# Tuning a minibinder against enolase-phosphatase E1

The starting design is a 64-residue minibinder that lays two strands against strands of its target, enolase-phosphatase E1 from Clastoptera arizonana.

Target sequence: MLNYAKYKCVFDLYFSIYDDVEPCLQKWKNLGKSICVYSSGSVQAQKLLFGKTEKGNLLPLFSAYFDTNVGQKIESKSYTRIAQKLNCQPKDILFLTDVSKEARAAAEAGLQAVLLSRPGNAPLSSQDYKDFLVISNFNELNVL

Starting binder: QSDKPVSRDPDDGGKVTVRMPNLTILLDFSDAFDAAKNAPPKDPNETKQEQLLRIQEAAVRAAQ

Predicted structure:
Amino acid sequence: MLNYAKYKCVFDLYFSIYDDVEPCLQKWKNLGKSICVYSSGSVQAQKLLFGKTEKGNLLPLFSAYFDTNVGQKIESKSYTRIAQKLNCQPKDILFLTDVSKEARAAAEAGLQAVLLSRPGNAPLSSQDYKDFLVISNFNELNVL
Amino acid sequence: QSDKPVSRDPDDGGKVTVRMPNLTILLDFSDAFDAAKNAPPKDPNETKQEQLLRIQEAAVRAAQ
């Protein structure tokens, strides 16, 4: 997930994403699932980037956007506030991240968390593999 | 049979099965934004459009 922002081809500043991301998000949306973003970039920056990606305009896929105005991503209370703003129980939110401390903060708040280990990312610890399910791409999730 | 909301399924190629009927997926897209956030603004009177362009430019640099 962390390399989704890499630039690949043109002077036009298209937001680069992994090939698995858009098809999987479309599949999950077609199943009726809500998809939200929580990023260190401001909500307006998120919308700018997701509106102009190599895979097209992704804004219709997302129901809500959060940035660090809700709190820091390593702080469990941030995830409690997100759940409150979404009118969701924490247990009904699945957080996908490649940052171990963020997954731990989300889990502390009662969210489900899955770690993403993309090729080329820094390795996760052995404790991370013991504490979390780890996937390498979104195709590894079977959403029912 | 698993009651867990999220579990690895050995019979489905080792996929992680998500059994959350009220599921909201929350995604982390922080790498490019972290690079932009760590760069100081060049002008304290920077407009919002200028800030977004600076963040986008930093994201492009981080992707190279």
């Amino acid at each position: 997930m962390l390399n989704y922002a890499k630039y690949k081809c043109v002077f036009d500043l298209y937001f680069s994403i992994y090939d698995d991301v858009e098809p999987c998000l479309q599949k999950w949306k077609n199943l009726g699932k809500s998809i939200c973003v929580y990023s260190s970039g401001s909500v307006q920056a998120q919308k700018l980037l997701f509106g102009k990606t190599e895979k097209g305009n992704l804004l219709p896929l997302f129901s809500a956007y959060f940035d660090t105005n809700v709190g820091q991503k390593i702080e469990s209370k941030s995830y409690t506030r997100i759940a409150q703003k979404l009118n969701c129980q924490p247990k009904d939110i699945l957080f996908l991240t490649d940052v171990s401390k963020e997954a731990r903060a989300a889990a502390e708040a009662g969210l489900q968390a899955v770690l993403l280990s993309r090729p080329g990312n820094a390795p996760l610890s052995s404790q991370d593999y013991k504490d979390f399910l780890v996937i390498s791409n979104f195709n590894e999730l079977n959403v029912l | 049979q698993s009651d867990k909301p999220v579990s690895r399924d050995p019979d489905d190629g080792g996929k992680v099965t998500v059994r959350m009927p009220n599921l909201t997926i929350l995604l982390d897209f922080s790498d490019a934004f972290d690079a932009a956030k760590n760069a100081p603004p060049k002008d304290p009177n920077e407009t919002k459009q200028e800030q977004l362009l600076r963040i986008q430019e930093a994201a492009v640099r981080a992707a190279q």

The binder's second strand pairs with target residues E140 to L144. Its third strand, T24 to D28, runs between two target strands and forms backbone hydrogen bonds with both. A long loop and a helix follow. All structures and changes in binding here come from computation, not experiment.

Each step makes one or two substitutions in the reference, the best design so far.

## The third strand and the loop beyond it

Problem 1. Is D31V+A39R likely to hurt the interaction with the target?

Solution. No, it is predicted to help. Binder D31 sits near the target's D98, a like charge. V31 instead rests against target L96, T97, D98, L116 and F138, and its backbone hydrogen-bonds to target R118. Further along the binder's loop, A39 has no stable contact and R39 only grazes target V10.

Trading charge repulsion for nonpolar packing is a plausible cause, but the substitutions come together and the pose shifts, so neither can take sole credit. Both are carried into the new reference.

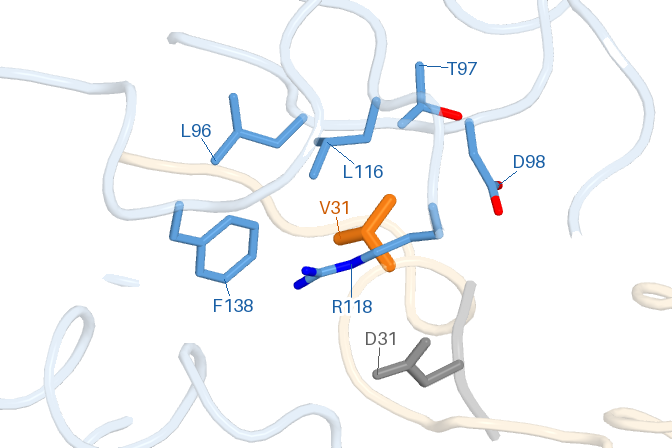
D31V among target L96, T97, D98, L116, R118 and F138, with the old binder overlaid on the new pose, the old side chain gray, the new one orange and target residues blue. These views use one predicted model apiece and draw its polar contacts as dashes; a bond that most other predictions lack is treated as absent in the text.

Problem 2. Does the A32S+L53V variant gain or lose affinity?

Solution. It loses predicted affinity. In the binder's loop, S32 keeps alanine's backbone bond to target Y18 and its packing against V21 and F50. Binder helix position 53 only skims the target with either side chain. A hydroxyl may suit the nonpolar spot poorly, though the contacts show no clear cause.

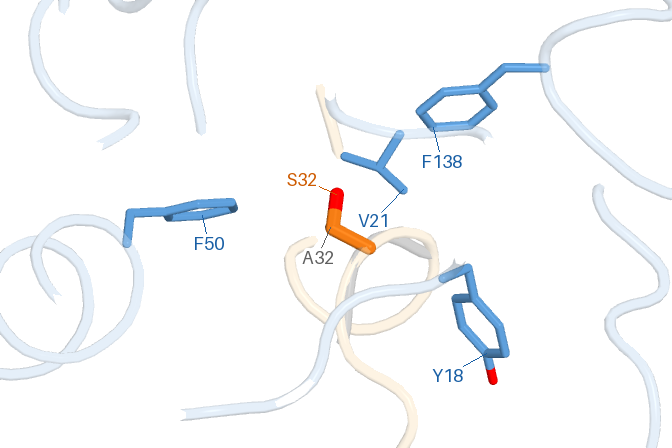
A32S beside target Y18, V21, F50 and F138.

Problem 3. Does D28E+F29W raise binding?

Solution. It doesn't; it lowers predicted binding. Binder E28 keeps the salt bridge to target K73 but trades a hydrogen bond to T97 for one to S39. Binder W29 reaches target G41 and A45 while losing the backbone bond to Y38. The larger side chains may fit less well where the strand ends.

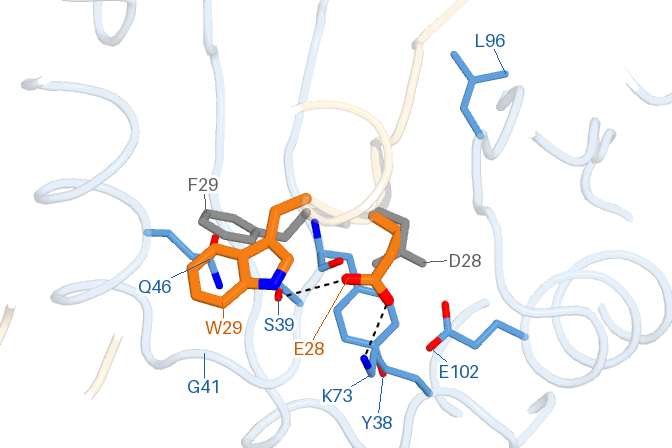
D28E+F29W with target Y38, S39, G41, Q46, K73, L96 and E102.

## The helix and the first strand

Problem 4. Could you say whether Q56L is likely to hurt the interaction?

Solution. Yes, it is predicted to hurt. From the binder's helix, Q56 hydrogen-bonds to target S39 and touches A45. Leucine cannot make that bond and lies against target F15 instead. The salt bridge from binder K48 to target D98 also goes, suggesting that the new nonpolar contact does not repay the polar ones lost.

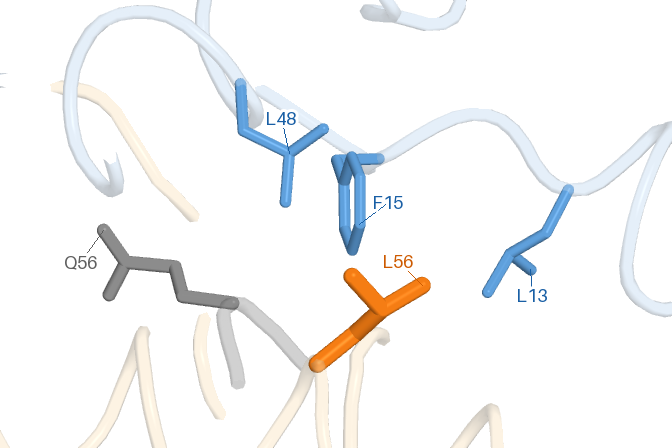
Q56L near target L13, F15 and L48, with the old binder overlaid on the new pose.

Problem 5. Does V6L+A58V gain or lose affinity for the target?

Solution. It is expected to lose affinity. On the binder's first strand, V6 touches target Q112, whereas L6 meets target L94. Binder helix position 58 only brushes target V10, before and after. These small differences leave the loss unexplained.

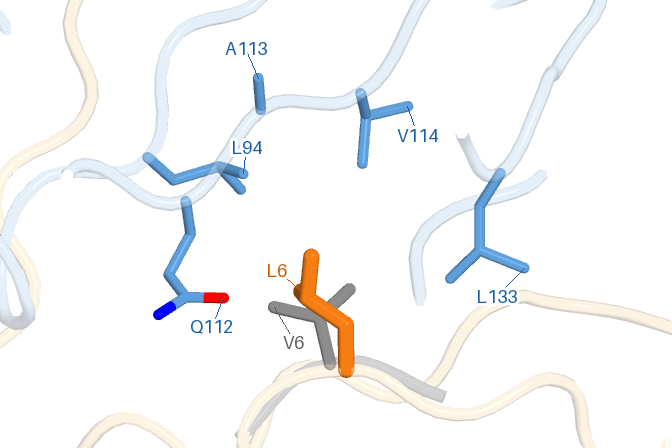
V6L with target L94, Q112, A113, V114 and L133.

## The paired strands and their flanking loops

Problem 6. Does L23W+A32Y raise binding?

Solution. No, predicted binding falls sharply. Binder L23 touches target K33, but W23 moves onto target D92, I93, L94 and Q112, and nearby binder residues M20, N22 and I25 lose contacts. Binder Y32 keeps alanine's partners and adds target I17, L25 and F62. Either bulky ring may crowd its surroundings; touching more of the target need not mean fitting it better.

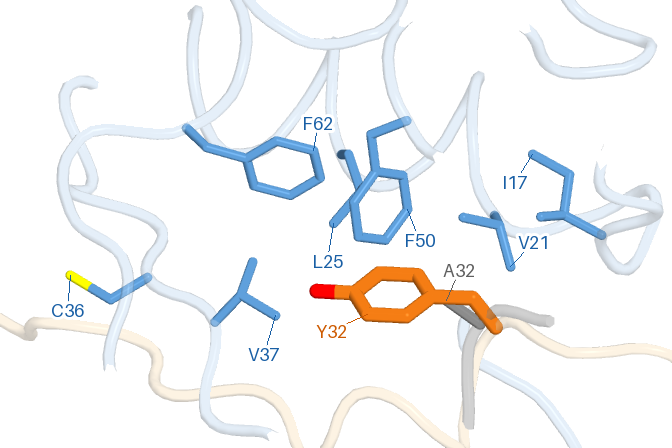
A32Y among target I17, V21, L25, F50 and F62.

Problem 7. Would F29M+V31T be likely to hurt the interaction?

Solution. No, the modelled interaction stays about the same, and the reference stands. Binder M29 retains phenylalanine's packing against target S39, Q46, L49 and F50, though the backbone bond to Y38 goes. Binder T31, branched like valine, keeps that position's contacts except target L96. Roughly preserved shape may explain the tolerance.

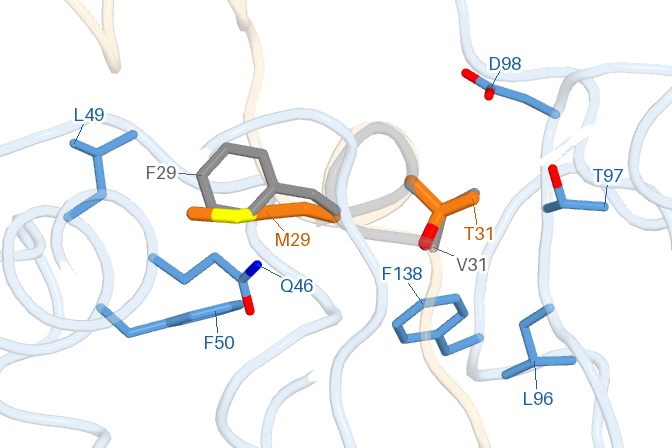
F29M+V31T with target Q46, L49, F50, L96, T97, D98 and F138.

Problem 8. Does the V18I+A59Y variant gain or lose affinity?

Solution. Its computed affinity drops. On the binder's second strand, I18 keeps valine's contacts and adds target L141. On the helix, Y59 presses against target F15, L48 and L49, which alanine hardly reaches, while binder A63 loses target L48. The added bulk may disturb the seating of either strand or helix.

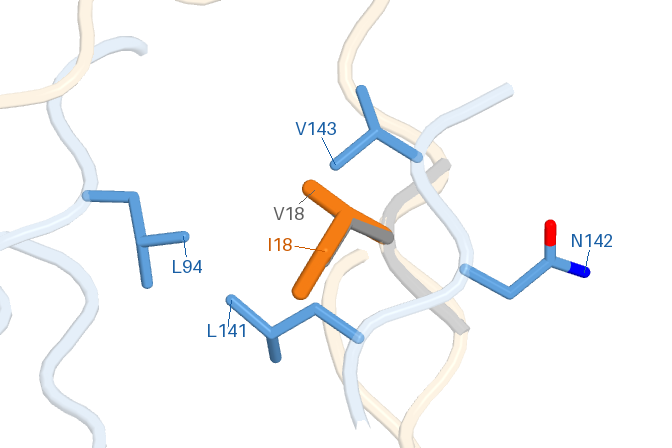
V18I beside target L94, L141, N142 and V143.

Problem 9. Does L26T+D28N raise binding?

Solution. It doesn't; binding is predicted to weaken. On the binder's third strand, L26 fills a largely nonpolar site formed by target C36, Y38, Y79, I82 and F95. Of these, the smaller, polar threonine reaches only C36 and F95. Binder N28 replaces the salt bridge to target K73 with a hydrogen bond, and now bonds to the acidic D98 and E102 too. The lost packing, the lost salt bridge or both may outweigh those new bonds.

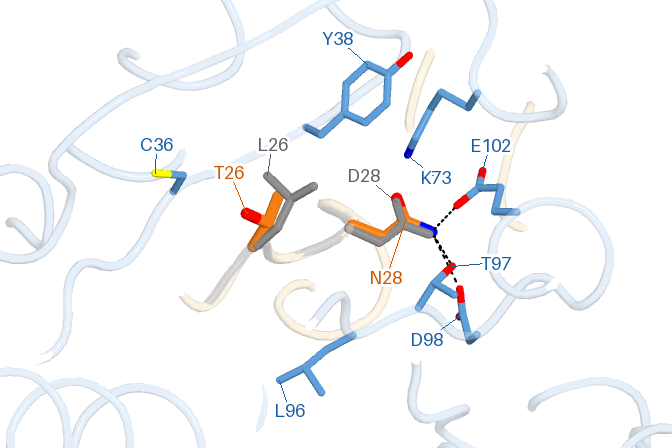
L26T+D28N with target C36, Y38, K73, T97, D98 and E102.

## The helix and the loop leading into it

Problem 10. Is A59G+Q64N likely to hurt the interaction?

Solution. Yes, the prediction is a weaker interaction. Binder A59 lightly touches target F15, L48 and L49, while glycine brushes only L48. At the binder's tip, Q64 has no lasting contact and N64 grazes target Q44, which binder V60 loses. Glycine may loosen the helix, though its effect is not isolated.

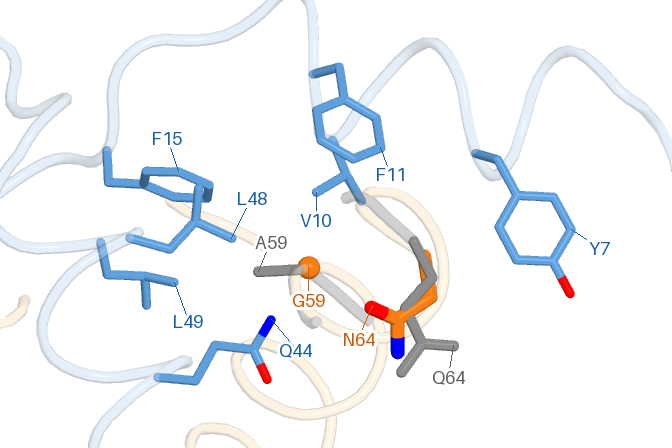
A59G+Q64N near target F15, Q44, L48 and L49.

Problem 11. Does N38Q+A58V gain or lose affinity?

Solution. It loses modelled affinity. In the binder's loop, Q38 preserves asparagine's contacts with target F15 and S16. Binder V58 skims target L13 and F15 rather than V10. Helix contacts rearrange, and binder Q56 loses its bond to target S39, which may contribute, as in step 4.

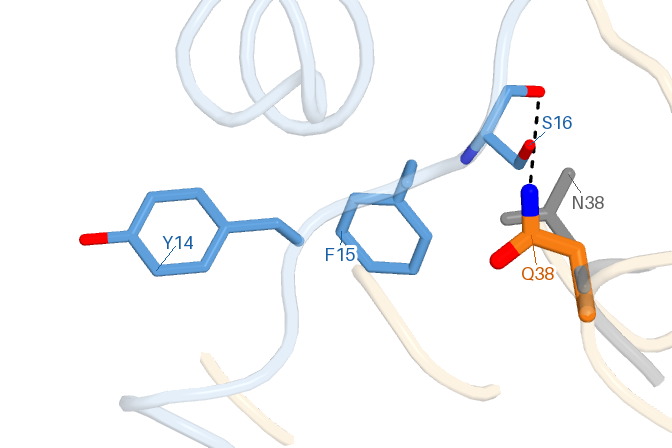
N38Q beside target Y14, F15 and S16.

Problem 12. Does Q51H raise binding?

Solution. It does, by prediction, and H51 joins V31 and R39 in the reference. Neither glutamine nor histidine at this helix position holds a stable contact with the target. Binder A59 now settles against target F15, so the effect may be indirect, but the contacts do not establish a cause.

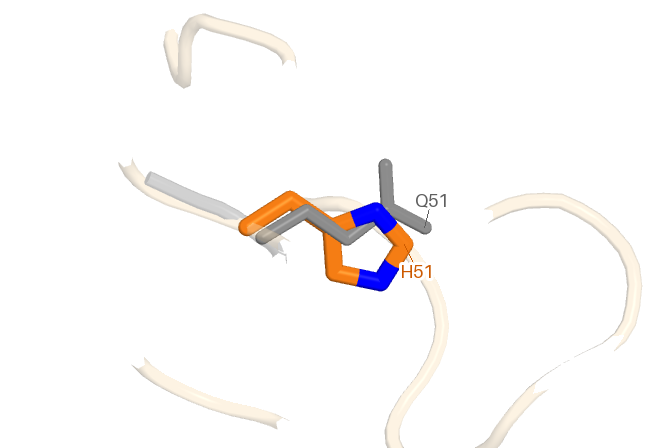
Q51H, with no target residue near enough to draw.

## The connecting loops and the helix face

Problem 13. Could you tell me whether M20I+P40V is likely to hurt the interaction?

Solution. Yes, it is expected to hurt. In the loop between the binder's second and third strands, M20 lies against target D92, I93, L94 and Q112; isoleucine keeps only D92. Binder P40 has no regular partner, and V40 just reaches target V10. The lost packing is a tempting explanation, but this pair cannot establish it.

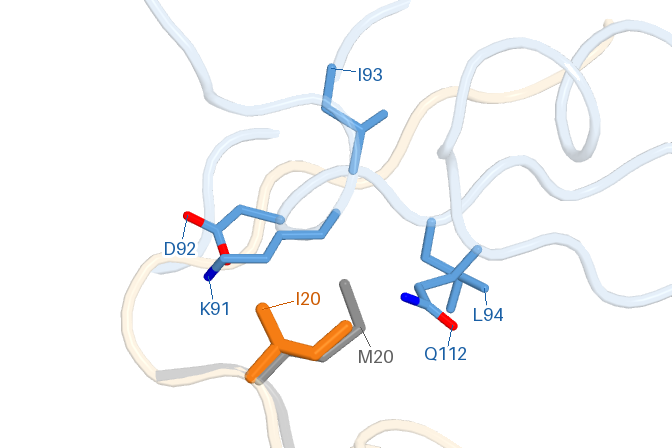
M20I with target K91, D92, I93, L94 and Q112.

Problem 14. Does the I55V variant gain or lose affinity?

Solution. It is predicted to lose affinity. Both side chains only graze target L49 from the binder's helix, so the contacts do not explain the loss. Valine's smaller size or lower helix preference might affect the binder's own fold.

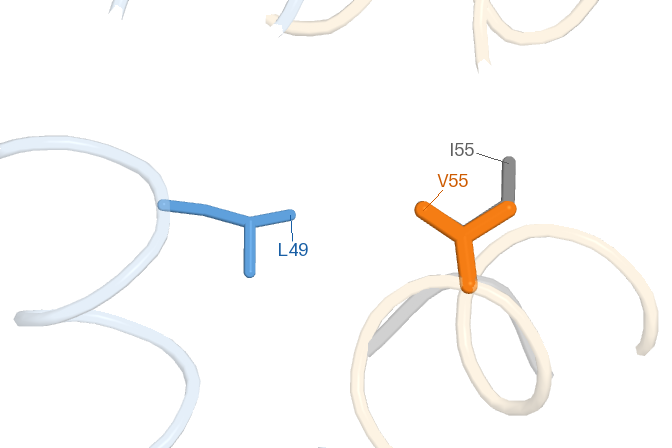
I55V near target L49.

Problem 15. Does N38S+P40V raise binding?

Solution. It doesn't; predicted binding is about flat, and the reference stays. Binder N38 touches target F15 and S16 and hydrogen-bonds to the S16 backbone. Serine gives all this up, while binder position 40 remains without a stable partner. Those loop contacts appear dispensable here, or are offset by new ones, such as binder K37 against target S16.

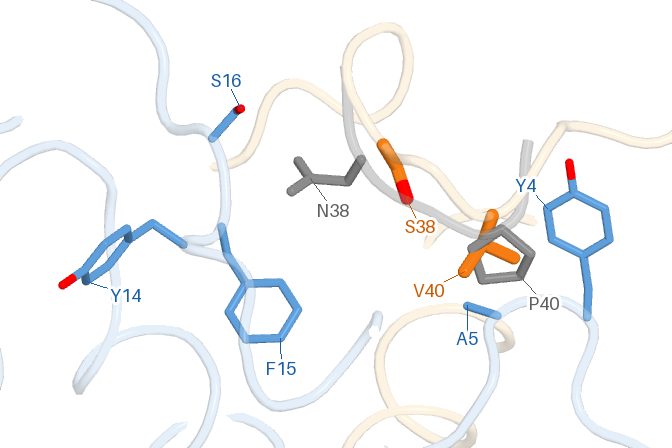
N38S+P40V with target Y4, A5, Y14, F15 and S16.

Problem 16. Is M20I alone likely to hurt the interaction?

Solution. No, the computed interaction stays about the same, and the reference is kept. Binder I20 again retains target D92 and loses I93, L94 and Q112, while binder L23 gains a backbone bond to target S34 that may compensate. The lost packing alone therefore does not explain step 13. Since P40V is tolerated alongside N38S, that earlier loss may depend on the combination.

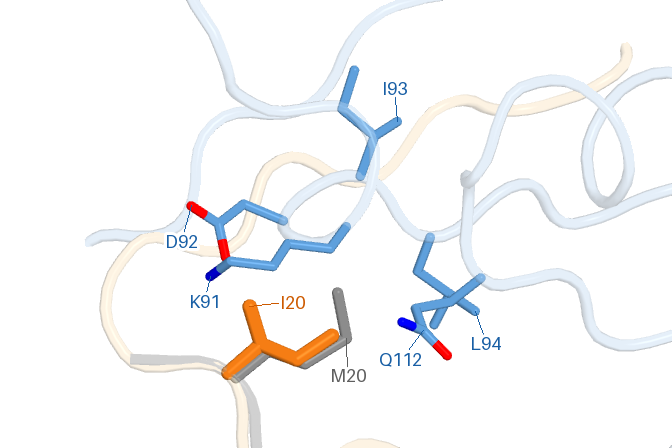
M20I beside target K91, D92, I93, L94 and Q112.

## The whole interface

The best design is D31V+A39R+Q51H, predicted to bind far better than the start, with a confidently modelled interface.

Final binder: QSDKPVSRDPDDGGKVTVRMPNLTILLDFSVAFDAAKNRPPKDPNETKQEHLLRIQEAAVRAAQ

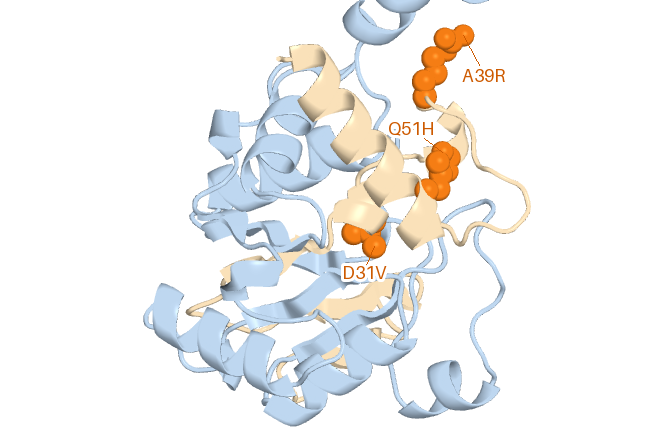
The final complex, with the target pale blue, the binder pale orange and side chains that differ from the start as orange spheres.

The predictions favor a binder anchored by strand pairing through its V16, V18 and T24 to D28. On the third strand they favor nonpolar L26 together with D28, which reaches target K73. In the following loop they favor a medium-to-large nonpolar residue at 29 (phenylalanine or methionine), an uncharged branched residue at 31 (valine or threonine) beside target D98, and alanine at 32. On the binder's helix they favor H51, I55 and a Q56 able to hydrogen-bond to target S39.

They suggest avoiding an acid at binder position 31, large aromatic rings at 23, 32 and 59, tryptophan at 29 and glycine at 59. These cautions, like the strand and loop preferences, come from paired substitutions and are less certain than the results at 51, 55 and 56.